The target is an SMI1/KNR4 family protein from Actinomycetes.

Target sequence: MVKFQYLRSGIYVEHGREYQEGVDLATVSQVDLRWYYFLSDLSFTVDGVELAPPWSWTPVLDFLWSIQAVPAYMERGECFRLGFTENDDLIVFTPEAGKVRISCAYCTVEEVAEAVCDISELRDAWVAFRDAVLTELCEEYPQLAANPVLDELQL

Starting minibinder: MKAYDKLSEENKEKVIAIIKKIDKHTDSVIEKEGKVDAETQMEIKGRVKMLVFMLGAEAGISSSTSEKLADEILKVVAKKFGLSELLH

Here is the predicted structure of the unmutated complex.
Amino acid sequence: MVKFQYLRSGIYVEHGREYQEGVDLATVSQVDLRWYYFLSDLSFTVDGVELAPPWSWTPVLDFLWSIQAVPAYMERGECFRLGFTENDDLIVFTPEAGKVRISCAYCTVEEVAEAVCDISELRDAWVAFRDAVLTELCEEYPQLAANPVLDELQL
Amino acid sequence: MKAYDKLSEENKEKVIAIIKKIDKHTDSVIEKEGKVDAETQMEIKGRVKMLVFMLGAEAGISSSTSEKLADEILKVVAKKFGLSELLH
Repeated sequence: MVKFQYLRSGIYVEHGREYQEGVDLATVSQVDLRWYYFLSDLSFTVDGVELAPPWSWTPVLDFLWSIQAVPAYMERGECFRLGFTENDDLIVFTPEAGKVRISCAYCTVEEVAEAVCDISELRDAWVAFRDAVLTELCEEYPQLAANPVLDELQL
Repeated sequence: MKAYDKLSEENKEKVIAIIKKIDKHTDSVIEKEGKVDAETQMEIKGRVKMLVFMLGAEAGISSSTSEKLADEILKVVAKKFGLSELLH
């Protein structure tokens, strides 16, 4: 079972609200939405194996943008590498006959985490997560719903 | 670098550390792929902005100053590597 979750709390959320007071989220750039405003504590589990980074500053919208590409890469037989830190830590998605092998190593964690799921399981979990994130963020920031950049997150 | 010059010595060291991280990442991309395409430049821009935002939150630097710092860092990186998309 593939599951994504996020929690927005702490100093990065509060500092982000300060930045947003003078900004119309309906018009901000993709760069700002992906890497600047919505840092979070992520959970990404496959059959109970935690694959998300262990820190509280992972940009949730960049994660959504990046993961949406993975099913197509797997169907083409191509590896996909996702970096979301200031160093070389990453998650690697490797195609395996209709499935996806997901492996990650973080410099602050001694063990490599790895799991396998169906491509369809990853896609379905991504859709559910996208809908939850966008609903919650647009409820908190109604102007965000009008930003055309969000149309890139497949509906 | 006007916003940089006004920082404490401790925060100047943190900005230098940010630039070194971005330099190392950019060098790694060039070594692996031979160039830094427009999509990678967008990622580098996002990483610079994110790292400066985190410094601002941790050090109590205002959002206005943090944005100026990010712009100053992007100019340095863009000149060093010839990356024009960082300045959009």

All structures and binding changes here are computed predictions, not laboratory measurements.

The first candidate carries the swap M42->Q in binder helix 3, where the methionine rests against target V31. Computed binding goes down sharply, and the starting design remains the baseline. The variant cannot be placed reliably on the target, but a polar amide is probably a poor partner for valine.

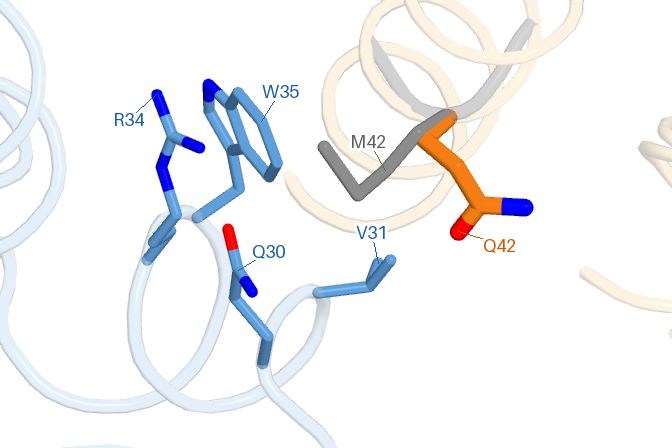
M42->Q on the baseline pose near target V31 and W35, with the old side chain gray, the new one orange and target residues blue. Dashes in these pictures mark polar contacts in a single prediction; some don't hold up in repeat predictions, and the text doesn't count them.

R47->Q, also in helix 3, replaces an arginine that hydrogen-bonds to the backbone of target T85. The modelled interaction gets weaker, and the swap is dropped. No dependable binding mode emerges; the shorter, uncharged glutamine may fail to reach that backbone.

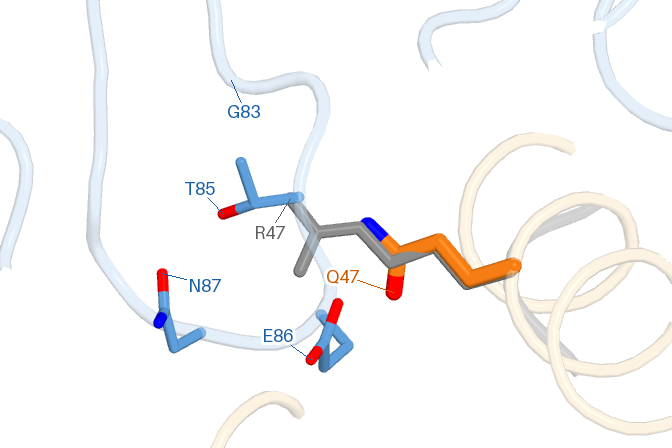
R47->Q on the baseline pose, beside target T85 and E86.

E43->Y + G46->M changes neighbouring turns of helix 3. Binder E43 lies against target W35, while G46 grazes target V31 and W35. The pair is predicted to be very damaging and is discarded. With no trustworthy complex to inspect, crowding around W35 is a plausible cause, though neither swap can be singled out.

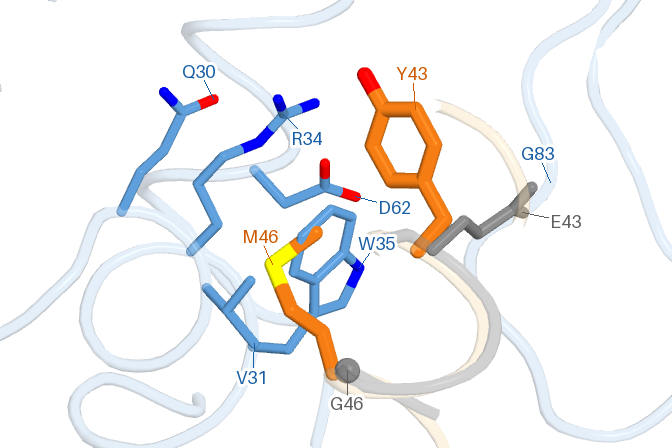
E43->Y + G46->M on the baseline pose, near target V31, R34 and W35.

F53->E + M54->F alters helix 3 where it meets an aromatic patch. Binder F53 contacts target Y12, H15, G16, Y19, Y36 and L39, and M54 contacts target Y12 and W57. The modelled interface deteriorates severely, so the baseline stands. The binder's placement becomes uncertain. Burying a charge among rings is probably costly, and the rigid phenylalanine at 54 may also fit badly.

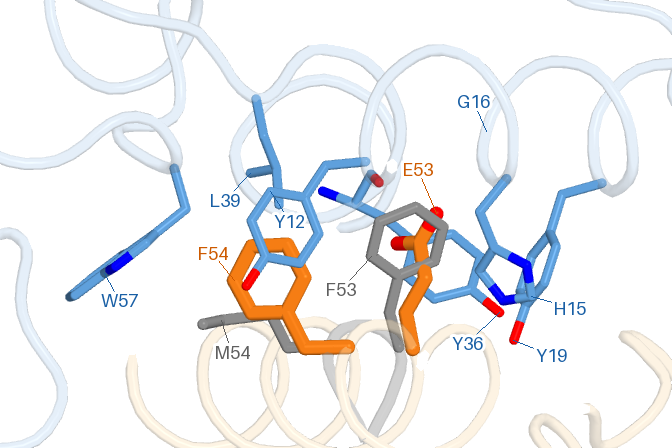
F53->E + M54->F on the baseline pose, among target Y12, Y19, Y36 and W57.

In K21->E + G46->S, the helix 2 lysine being replaced forms a salt bridge with target E86, and the glycine lies close to target V31 and W35. Computed binding falls steeply, and neither swap is kept. No clear docking is predicted. Glutamate could repel E86, serine could be cramped at 46, or both.

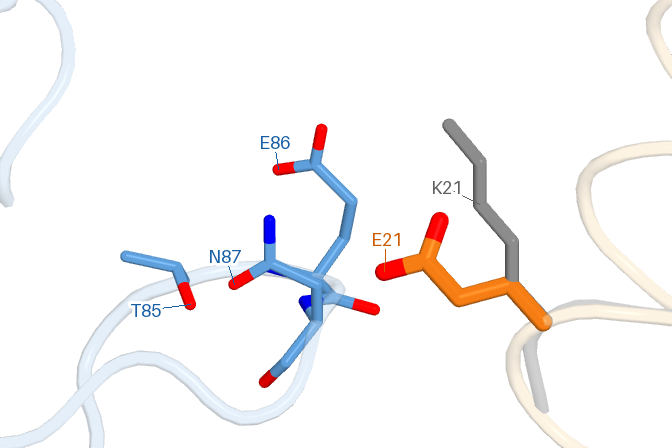
K21->E on the baseline pose, near target T85, E86 and N87.

M42->R + M54->E exchanges the methionines that touch target V31 (from 42) and target Y12 and W57 (from 54). The modelled interaction gets much weaker, and both methionines stay. This candidate has no reliable bound arrangement, perhaps because both swaps bring charge to largely nonpolar surfaces.

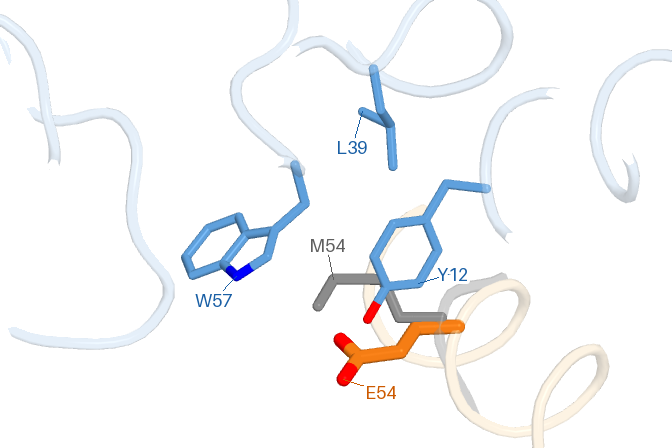
M54->E on the baseline pose, beside target Y12, L39 and W57.

F53->L puts a smaller hydrophobic side chain in place of the ring that lies among target Y12, H15, G16, Y19, Y36 and L39. Computed binding goes up greatly, and this candidate becomes the baseline. Leucine retains the contacts with H15, Y19 and Y36, and binder E67 now leans on target Y19. The patch may accommodate leucine more easily, letting neighbouring helix 4 settle against the target.

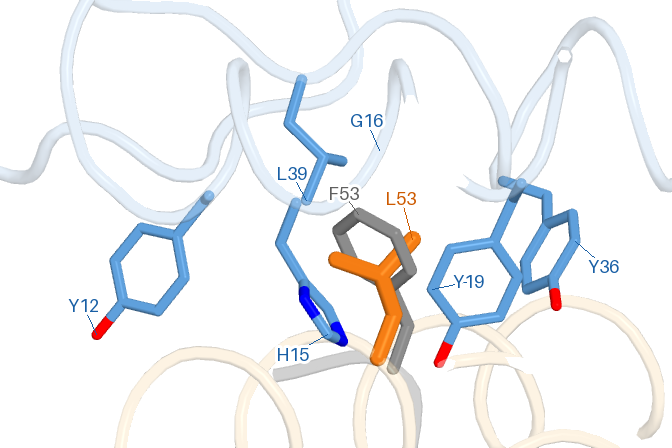
F53->L among target H15, Y19, Y36 and L39.

I73->V trims a helix 4 residue that has no consistent contact with the target. The swap is predicted to be highly damaging and is left out. Valine makes no lasting contact either, so the contacts do not explain the result. The missing methyl group might matter to the binder's own packing.

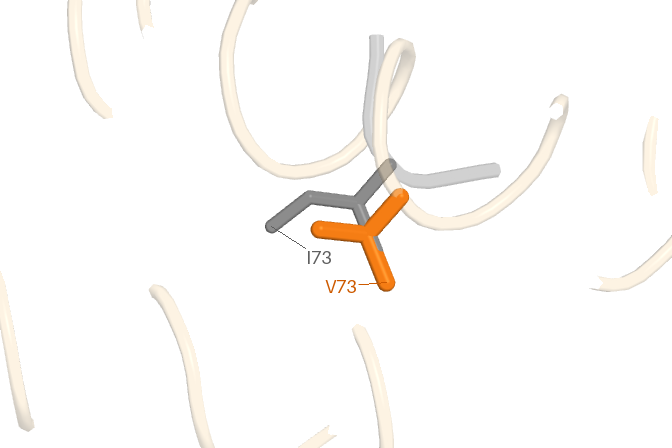
I73->V, with no target residue near enough to be drawn.

M50->P + A57->W involves two helix 3 positions: M50 sits against target W35, L39, W57 and P59, and A57 against target I11, Y12 and H15. The modelled interface deteriorates badly, leaving the baseline as it is. The prediction finds no convincing complex. Proline probably distorts the helix, and tryptophan may overfill the alanine's space.

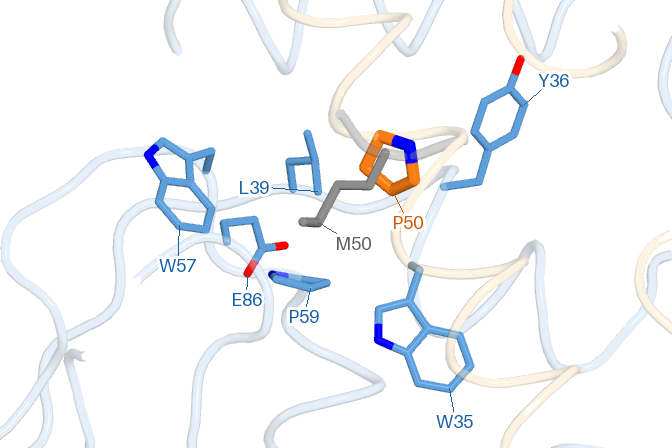
M50->P on the baseline pose, near target W35, L39, W57 and P59.

M50->L replaces that same methionine, which spans target W35, L39, W57 and P59. Computed binding goes down, and the baseline is unchanged. Leucine holds only L39 and P59, although binder L53 also picks up target L39. The shorter, branched side chain seems to reach the tryptophans less well in this setting.

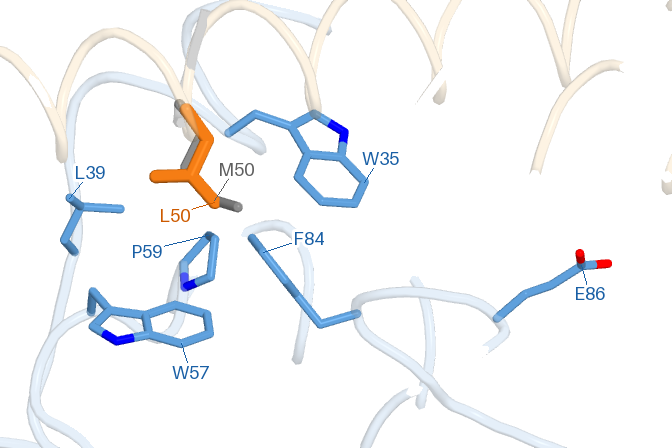
M50->L beside target W35, L39, W57 and P59.

M50->L + S66->G pairs that swap with one in helix 4, where the serine touches and hydrogen-bonds to target Y19. The modelled interface improves, and both swaps join F53->L in the baseline. Binder L50 now contacts target L39 and W57, while G66 only brushes target Y19. Elsewhere, binder E39 gains a salt bridge to target R34, binder K49 meets target V31, and binder I61 makes a backbone hydrogen bond to target H15. Since M50->L alone is unfavourable, S66->G makes the difference in this pairing, though its effect alone is untested. Removing the serine side chain may let the binder reseat itself, repaying the lost hydrogen bond.

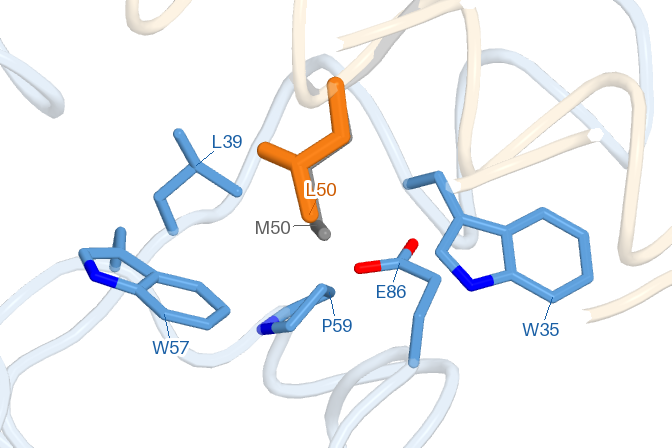
M50->L within the paired candidate, near target W35, L39 and W57.

L53->W + G56->L enlarges two helix 3 residues. The leucine nestles among target H15, Y19, Y36 and L39, and the glycine skims target H15. The modelled interaction becomes far weaker, and the pair is set aside. The predicted placement is too uncertain to give contacts, but extra bulk at either position could push the helix away.

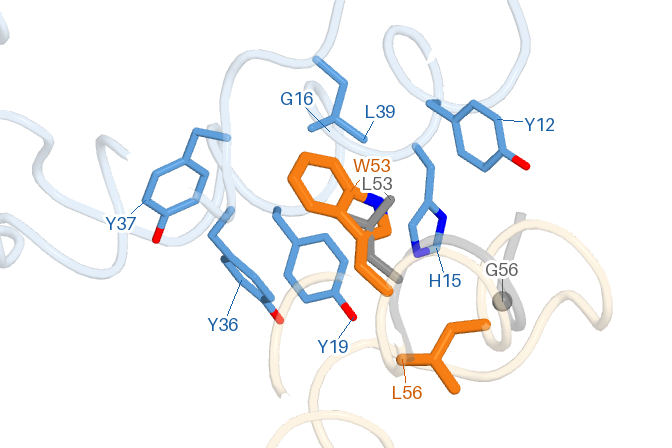
L53->W + G56->L near target H15, Y19, Y36 and L39.

R47->L + E58->K changes two charged residues on helix 3. In the baseline, R47 lies against target T85, hydrogen-bonds to its backbone and forms a salt bridge with target E86; E58 touches and hydrogen-bonds to target Y12. Computed binding drops heavily, and neither swap carries forward. No settled complex is predicted. Leucine cannot make the arginine's polar bonds and lysine may suit Y12 poorly, but their effects cannot be separated.

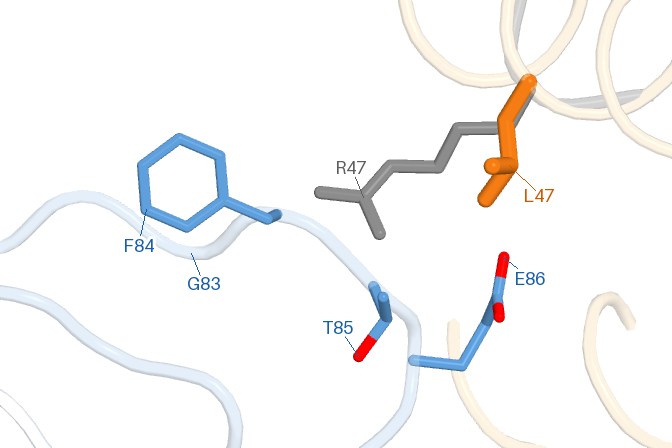
R47->L on the baseline pose, beside target F84, T85 and E86.

I22->L + K45->S replaces a helix 2 isoleucine that lightly touches target E86 and a helix 3 lysine that lies along target V31. The combination is predicted to be damaging and is not adopted. Binder L22 has no persistent target contact, and S45 hardly reaches V31. Binder E39 also loses its salt bridge to target R34, and binder E43 its contact with target W35. The lysine's long carbon chain may help seat this end of the helix, though the swap at 22 could contribute.

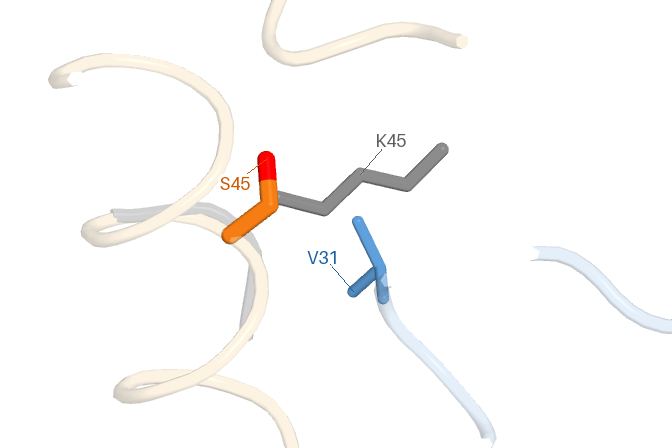
K45->S next to target V31.

E58->F substitutes a ring for the glutamate that rests on target Y12 and hydrogen-bonds to it. The modelled interaction gets weaker, so glutamate stays. Phenylalanine finds no stable target contact, and although binder L51 now touches target E86, the salt bridge from binder E39 to target R34 disappears. Y12 appears to favour a hydrogen-bonding partner here over another ring.

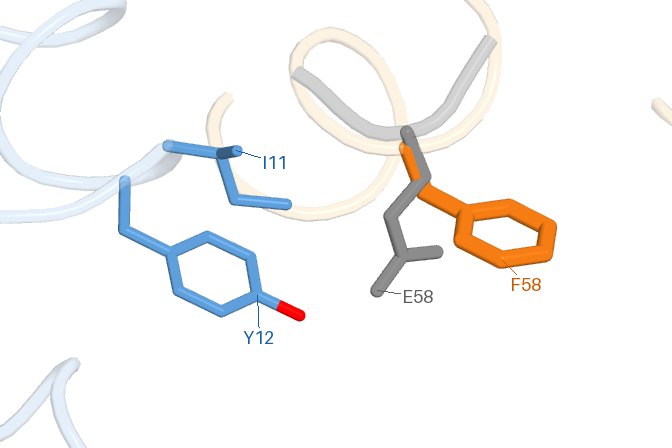
E58->F beside target I11 and Y12.

The best design overall carries M50->L + F53->L + S66->G. Its computed binding is far above that of the starting design, and its interface is predicted with confidence.

Final sequence: MKAYDKLSEENKEKVIAIIKKIDKHTDSVIEKEGKVDAETQMEIKGRVKLLVLMLGAEAGISSSTGEKLADEILKVVAKKFGLSELLH

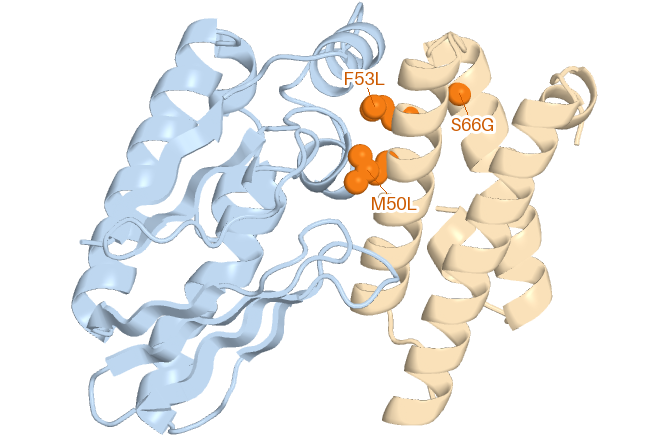
The whole final complex, with the target pale blue, the binder pale orange and the side chains that differ from the start as orange spheres.

The predictions favour a binder whose helix 3 presents hydrophobic side chains of moderate size: M42 at target V31 and W35, L53 among target H15, Y19 and Y36, and M54 at target Y12 and W57. Position 50 also suits a hydrophobic residue, with leucine favoured only alongside glycine at 66. Polar partners surround this core: binder R47 for target T85 and E86, binder E58 for target Y12, binder E39 for target R34, and binder K49 for target D32.

The predictions argue against making position 42 polar, shortening R47, putting a ring at 58, or trimming I73, even though it lies away from the interface. Less certainly, because the evidence comes from paired swaps, they favour keeping lysines at 21 and 45 and small residues at 46, 56 and 57, and avoiding proline at 50, tryptophan at 53, and charge at 53 or 54.